The surface covered by this nanobody consisted of a short strand, the loop leading into it, and nearby helices of the PEP synthetase regulatory protein of Enterobacteriaceae. It offered nonpolar side chains for packing and exposed backbone for hydrogen bonding. All structures and binding outcomes described here were predicted by computer, and none was measured.

Target sequence: MILLGVSRCGKTPTSLYLAMQFGIRAANYPFIADDMDNLTLPTSLKPLQHKLFGLTIDPERLAAIREERRENSRYASLRQCRMEVAEVEALYRKNQIPCLNSTNYSVEEIATKILDIMGLNRRMY

Starting nanobody: QLQLVESGGGLVQAGGSMRLSCAASRNLDIFGMGWHRQAPGKQRELVAKIVGINIIYADSVKGRFTISRDNTKNTVYLQMNSLKVEDTAVYYCAAIEWMNLKEYWGQGTQVTVSS

Backbone model:
Amino acid sequence: MILLGVSRCGKTPTSLYLAMQFGIRAANYPFIADDMDNLTLPTSLKPLQHKLFGLTIDPERLAAIREERRENSRYASLRQCRMEVAEVEALYRKNQIPCLNSTNYSVEEIATKILDIMGLNRRMY
Amino acid sequence: QLQLVESGGGLVQAGGSMRLSCAASRNLDIFGMGWHRQAPGKQRELVAKIVGINIIYADSVKGRFTISRDNTKNTVYLQMNSLKVEDTAVYYCAAIEWMNLKEYWGQGTQVTVSS
Repeated sequence: MILLGVSRCGKTPTSLYLAMQFGIRAANYPFIADDMDNLTLPTSLKPLQHKLFGLTIDPERLAAIREERRENSRYASLRQCRMEVAEVEALYRKNQIPCLNSTNYSVEEIATKILDIMGLNRRMY
Repeated sequence: QLQLVESGGGLVQAGGSMRLSCAASRNLDIFGMGWHRQAPGKQRELVAKIVGINIIYADSVKGRFTISRDNTKNTVYLQMNSLKVEDTAVYYCAAIEWMNLKEYWGQGTQVTVSS
């Protein structure tokens, strides 16, 4: 399974939880800032499309996670976060990638919902 | 909002075939789609679902049932072959909206398999 999403949307803690608690190998694919203007599914992922799961997040929540105490950069960062979230959500829709908004869920809840959605069997360690 | 309307249910003899249809009120690009069933006195159970390009079947129906979708018609199908009396149930079309995991359910269609 391959988790997609913007930086700090919860990919890494979710993939770790899936591996540690369920024995499911989950890789992360990070989208970089240079990709955001023209976001398309990378050619390396096209043969793996059946393994893709997307994470998204409310842009305001994303901005809060990325920002600490910068008033002016908070405004510009929110605009960037809105653009990044819109681009990944459009990618998910265009490529029929199942996805989940992580804003209001814990890592355990996200992992459990992914397992249910993807029909994966639990692996005990 | 998404509305789902099932059709194609009815009475069929054991060993027979039947196709259920689920018409959706809008485009299904942002939804996972599936079929569930509920027999009298039992809990609703998953029959089949489409998750992106992946298809998942309950063990009890593998090899006999086939789920498919036609996005140009906003329709999901369940082809049921080699029907058994234990397949008798109300069959529900279900959708899950990816982003918020909101669930949508049809009214159900009765399938009755007679011996």

Residues are numbered sequentially along each chain, without an antibody numbering scheme. In the starting binder, CDR3 lay along the target strand C99 to N101, CDR2 reached from target Q49 and H50 to D116 and I117, and CDR1 met target R93. Each mutant was compared with the parent, meaning the best design up to that point.

Carrying I30W+G52A+I53N, the binder was predicted to interact far more weakly than the parent. I30 had rested against target R93, G52 had grazed target Q96 and P98, and I53 had packed against target Q49 and H50. The mutant could not be placed reliably on the target. Added bulk at 30 or 52, or a polar amide at 53, may have spoiled the fit.

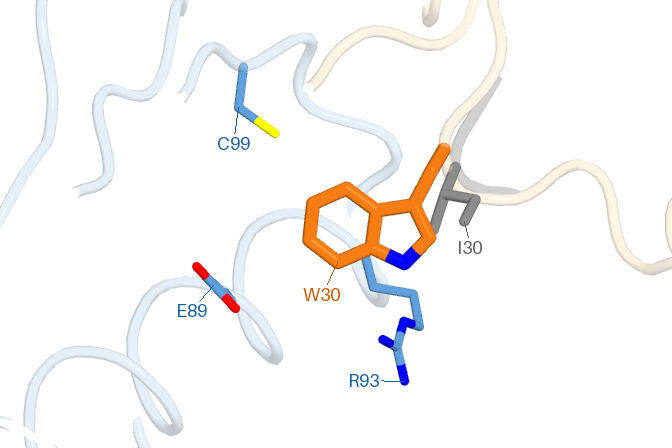
Binder replacement I30W, with the old side chain in gray, the new one in orange, and target E89, R93 and C99 in blue. Throughout, dashed lines are the polar contacts of just the one model drawn; the text follows the consensus of the predictions, so the two can differ.

Set against the parent, D29K+I56W+W98I came out far worse in predicted binding and gave no dependable pose. D29 had only skimmed target R93, as had I56 the stretch from target I117 to G119, whereas W98 had lain against target P98, C99 and I117. Losing that broad ring was a plausible cause, although the charge reversal at 29 and the bulk at 56 could also have contributed.

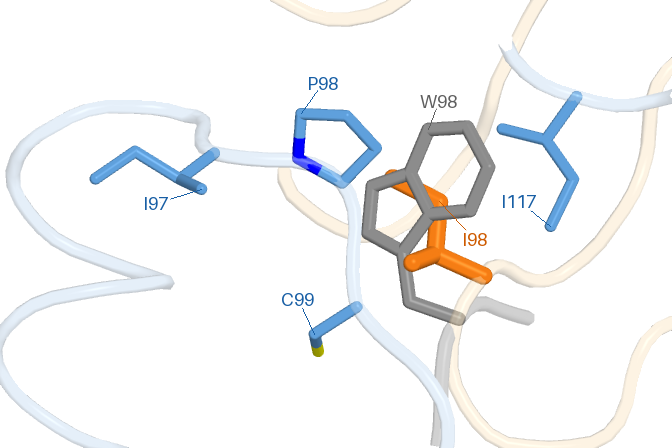
W98I beside target I97, P98, C99 and I117.

The outcome of G32S+M99G was a large gain in predicted binding, and this mutant became the parent. M99 had packed against target T56, E89 and C99 while its backbone hydrogen-bonded to that of target N101. Glycine gave up the packing but bonded to the backbone of target C99 as well as N101. Nearby, W98 left target I117 and gained Q96 and I97, and binder I53 also reached Q96. Position 32 made no steady contact before or after. Closer pairing of the backbones was therefore the likelier explanation, though neither replacement was tested alone.

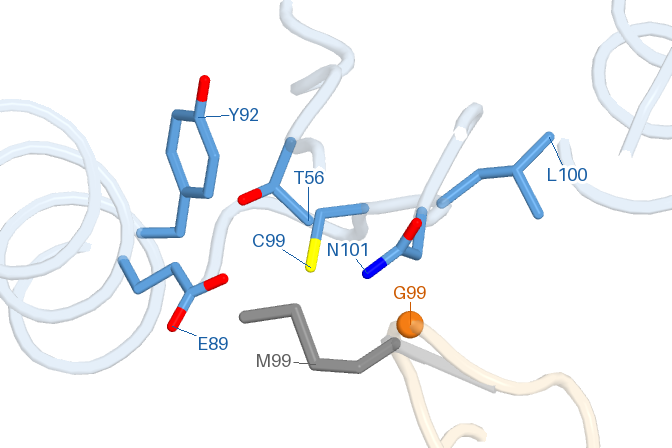
M99G among target T56, E89, Y92 and the strand C99 to N101.

Here V51A+N54R lowered predicted binding sharply. V51 had touched target P98, and N54 had packed against target H50 and hydrogen-bonded to its backbone. No trustworthy pose emerged, suggesting that in this parent the shorter alanine and longer arginine gave up their predecessors' contacts without finding substitutes.

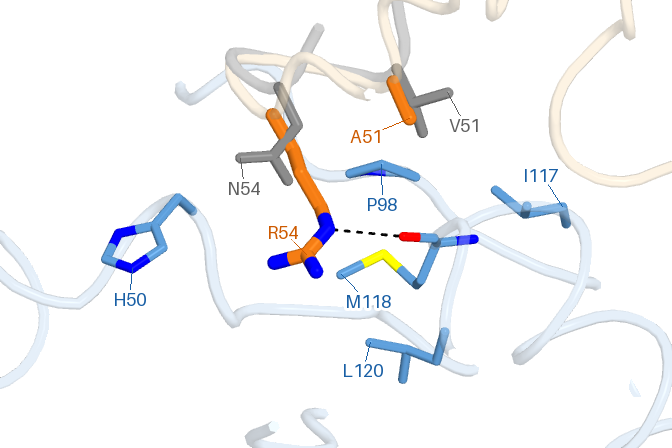
V51A+N54R with target H50, P98, I117, M118 and L120.

L28I+N100T was expected to render the binder far less potent than the parent, and its position on the target was uncertain. L28 had made no steady contact, and N100 had merely brushed target Y105, so the contacts did not explain the loss. Both new side chains branch close to the backbone and may have altered the shapes of their loops.

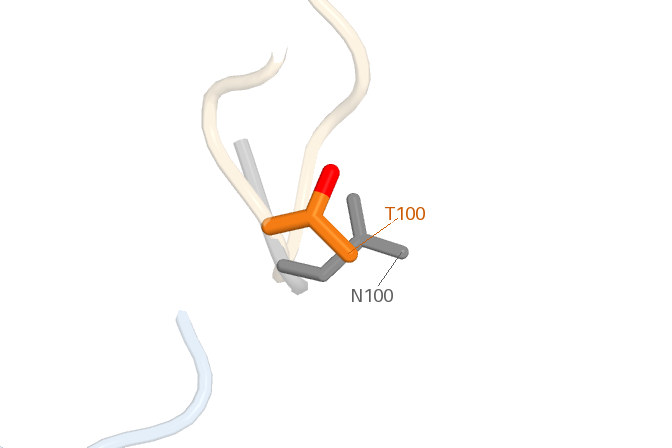
N100T, with no target residue near enough to be drawn.

With V51A+N54R+L101G, the binder formed a stronger modelled interaction than the parent and took its place. A51 packed against target M118 where valine had met P98, and R54 left target H50 to lie against M118 and hydrogen-bond to its backbone. L101 had packed against target L100, K113 and I117, whereas glycine bonded to K113 through its own backbone. S32 now touched target I117 and bonded to its backbone, and K49 met target G119. In exchange, I30 lost target R93, I53 lost target Q96, and K49 lost its bond to target I117.

Because V51A+N54R had fared badly in the same parent, L101G was what made the difference in this combination. Removing the leucine perhaps let the binder settle against the end of the target helix, where the new CDR2 residues could find partners. The value of a replacement can thus depend on another loop.

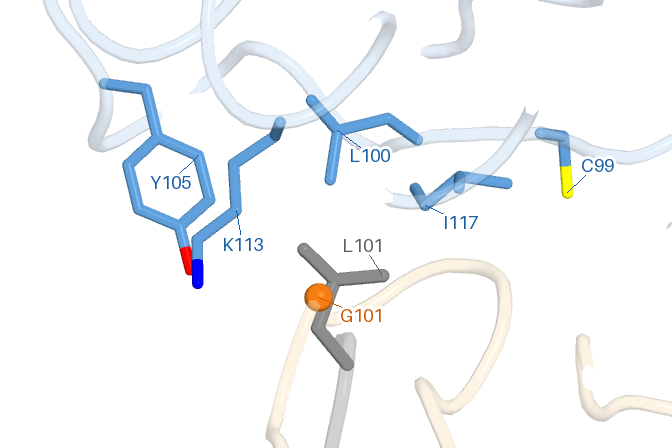
L101G near target L100, Y105, K113 and I117.

Compared with the new parent, S32A+I53L+G99A was computed to be far worse, with no reliable pose. Alanine at 32 removed the hydroxyl that probably bonded to target I117, leucine reshaped the side chain facing target Q49 and H50, and alanine at 99 restricted the backbone paired with target C99 and N101. Any of these seemingly conservative changes could have been responsible.

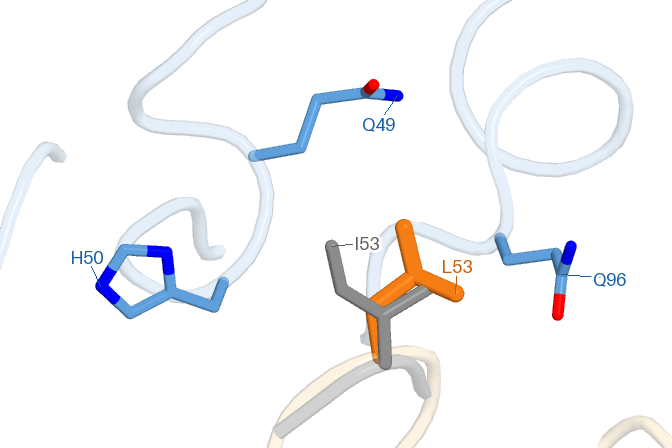
I53L beside target Q49, H50 and Q96.

The result of I56S+I96Y was a large loss of predicted binding. I56 had made only glancing contact with target M118 and G119, while I96 had packed against target D116 and I117. The mutant had no convincing placement. A tyrosine ring may have been too large to fit against the helix, although an effect of the serine could not be excluded.

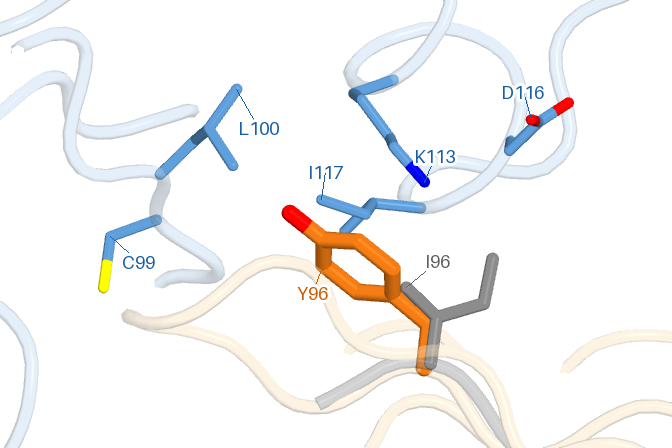
I96Y overlaid on the parent's pose, near target L100, K113, D116 and I117.

S32K+K49H+I56F greatly lowered computed binding and left the pose unresolved. S32 and K49 had hydrogen-bonded to the backbone of target I117 and D116, respectively, with I56 at the fringe near target M118 and G119. The end of a helix presents free carbonyl groups to suitably placed donors. Lysine at 32 may have been too long for this role, and histidine at 49 too short.

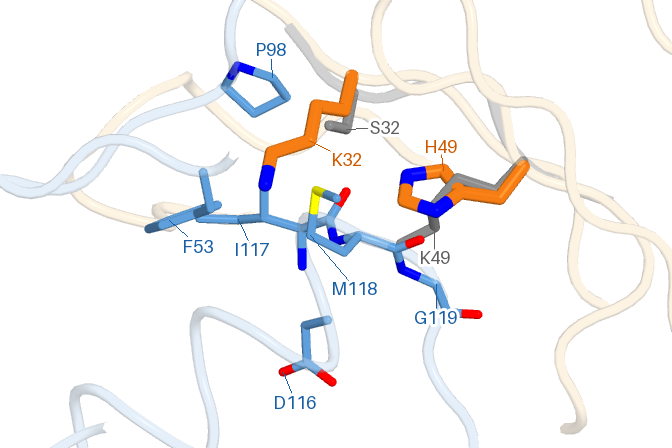
S32K+K49H overlaid on the parent's pose, with target F53, P98 and D116 to G119.

A51V+W98N was predicted to make the binder much less potent than the parent. W98 had covered target Q96, I97 and P98, but asparagine scarcely reached P98 and C99. Valine at 51 met target P98 and I117 in place of M118. Although K49 picked up target I117 and I53 regained target Q96, S32 lost its hold on I117 and K49 left target G119. The small amide apparently could not replace the ring's surface, and the valine may have shifted the fit at the helix.

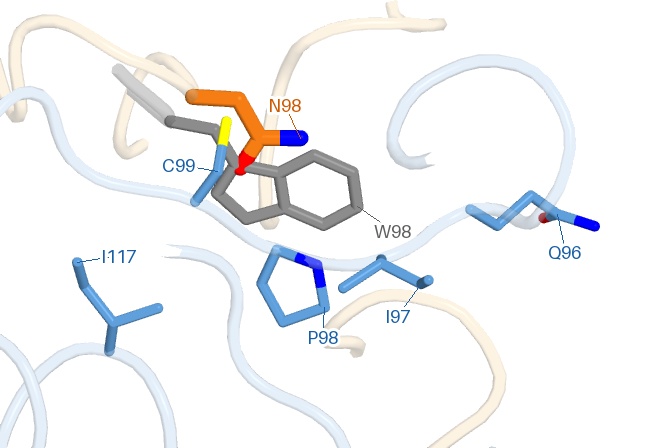
W98N with target Q96 to C99 and I117.

Bearing R54V+G99W, the binder formed a far weaker predicted interaction than the parent. Tryptophan kept the backbone bonds at 99 and added packing against target T56, E89, R93 and C99. Valine, whose side chain cannot hydrogen-bond, touched target H50 and gave up arginine's hold on target M118. The added packing evidently did not make up for that loss, or itself came with strain.

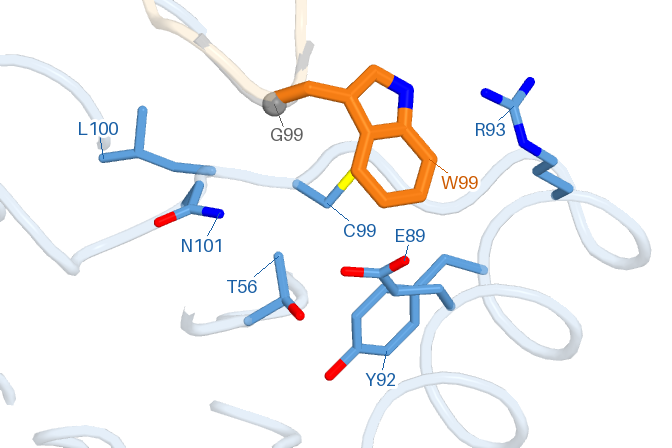
G99W among target T56, E89, Y92, R93 and C99 to N101.

Relative to the parent, I53V+G99I+N100I was modelled as worse, though the decline was not severe. V53 kept target Q49 and H50 and added Q96. I99 retained the backbone pairing and packed against target C99, while I100 preserved the backbone bond that asparagine made to target Y105 in this parent. These contacts did not account for the loss, which might have reflected adjacent branched residues stiffening CDR3.

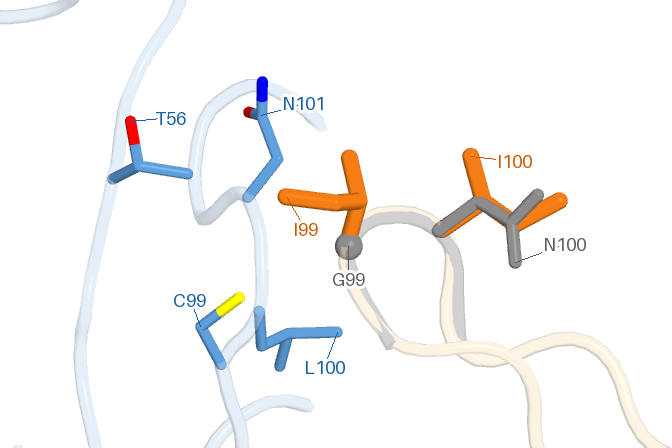
G99I+N100I beside target T56, C99, L100 and N101.

The outcome of A51V+W98M+G99Q was a steep fall in expected binding. Position 51 again traded target M118 for P98, and methionine at 98 touched target P98 and C99 but not Q96 or I97. Glutamine kept the backbone pairing and packed against target C99. As with A51V+W98N, contact with the target's loop and helix end had changed together, so the loss could not be assigned to one site.

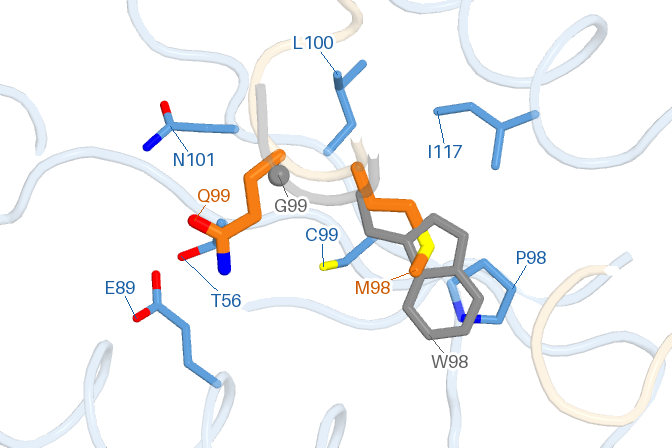
W98M+G99Q with target T56, E89, P98 to N101 and I117.

Here S32G+G101N reduced predicted binding by a wide margin. Glycine at 32 lost the packing and hydrogen bond with target I117, and asparagine at 101 leaned on target L100 without the bond to K113. I30 recovered target R93, but K49, A51 and I96 lost their packing against target G119, M118 and D116, respectively. The pattern suggested that the binder had slipped back toward its earlier seating.

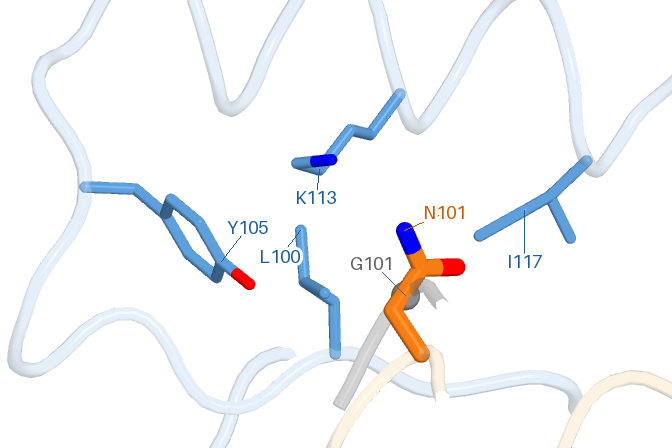
G101N near target L100, Y105, K113 and I117.

W98P+G99P was expected to leave the binder far less potent than the parent. Proline at 98 only grazed target C99, abandoning the loop that tryptophan had covered. Proline at 99 packed against target T56, L100 and N101 and kept the backbone bond to N101, but lost that to C99, consistent with proline having no amide hydrogen to donate.

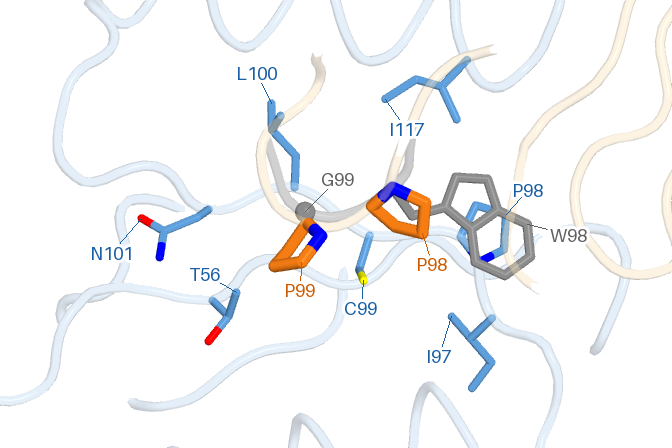
W98P+G99P beside target T56, I97 to N101 and I117.

Carrying A51R+R54F, the binder had a much weaker computed interaction than the parent and no credible pose. Both original residues had rested against target M118. Arginine may have overfilled the space at 51, and phenylalanine at 54 had no side-chain donor for the target's backbone.

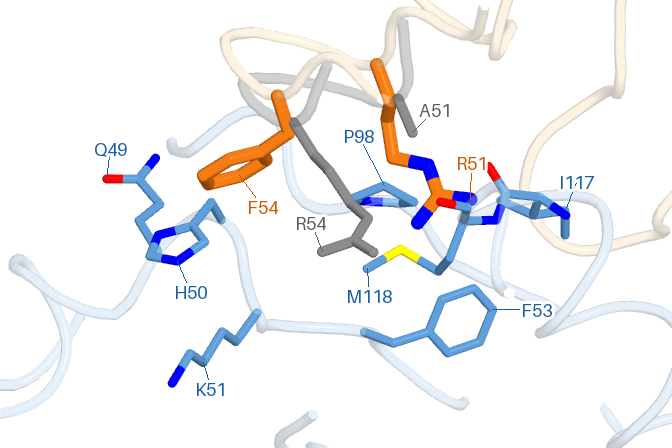
A51R+R54F overlaid on the parent's pose, with target H50, F53, P98, I117 and M118.

The best design overall was therefore G32S+V51A+N54R+M99G+L101G, which had a confidently modelled interface and was predicted to bind far better than the starting nanobody.

Final sequence: QLQLVESGGGLVQAGGSMRLSCAASRNLDIFSMGWHRQAPGKQRELVAKIAGIRIIYADSVKGRFTISRDNTKNTVYLQMNSLKVEDTAVYYCAAIEWGNGKEYWGQGTQVTVSS

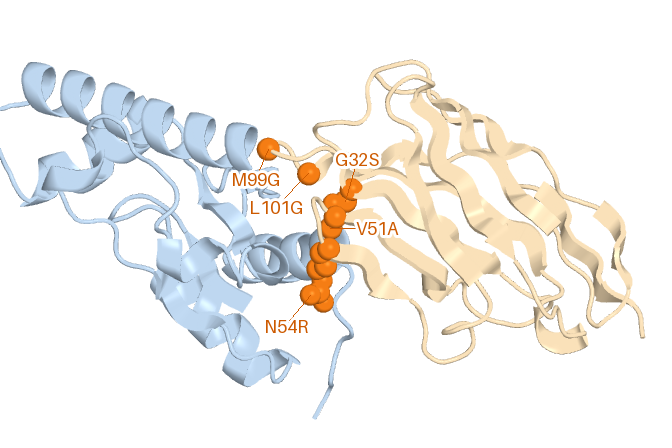
The whole final complex, with the target in pale blue, the binder in pale orange, and side chains that differ from the start as orange spheres.

Taken together, the predictions favored a binder that met this target through backbone hydrogen bonds, supported by selective packing. In CDR3 they favored glycine at 99, paired with target C99 and N101, and glycine at 101, bonded to target K113, with the backbone of N100 reaching target Y105. Packing came from a broad aromatic ring at 98 over target Q96 to P98, and from isoleucines at 96, against target D116 and I117, and at 53, against target Q49 and H50. The target backbone from D116 to M118 was best served by the donors S32, K49 and R54, alongside a small alanine at 51, although A51 and R54 were favored only in company with G101. Binder E103 remained near the like charge of target D116, and no replacement there was tested.

The predictions disfavored mutants that removed the ring at 98, restored a side chain at 99 or 101, enlarged A51 or I96, or exchanged the donors facing the helix end. Since those replacements came in groups, each warning was less certain than the overall pattern, in which extra packing alone did not ensure better predicted binding.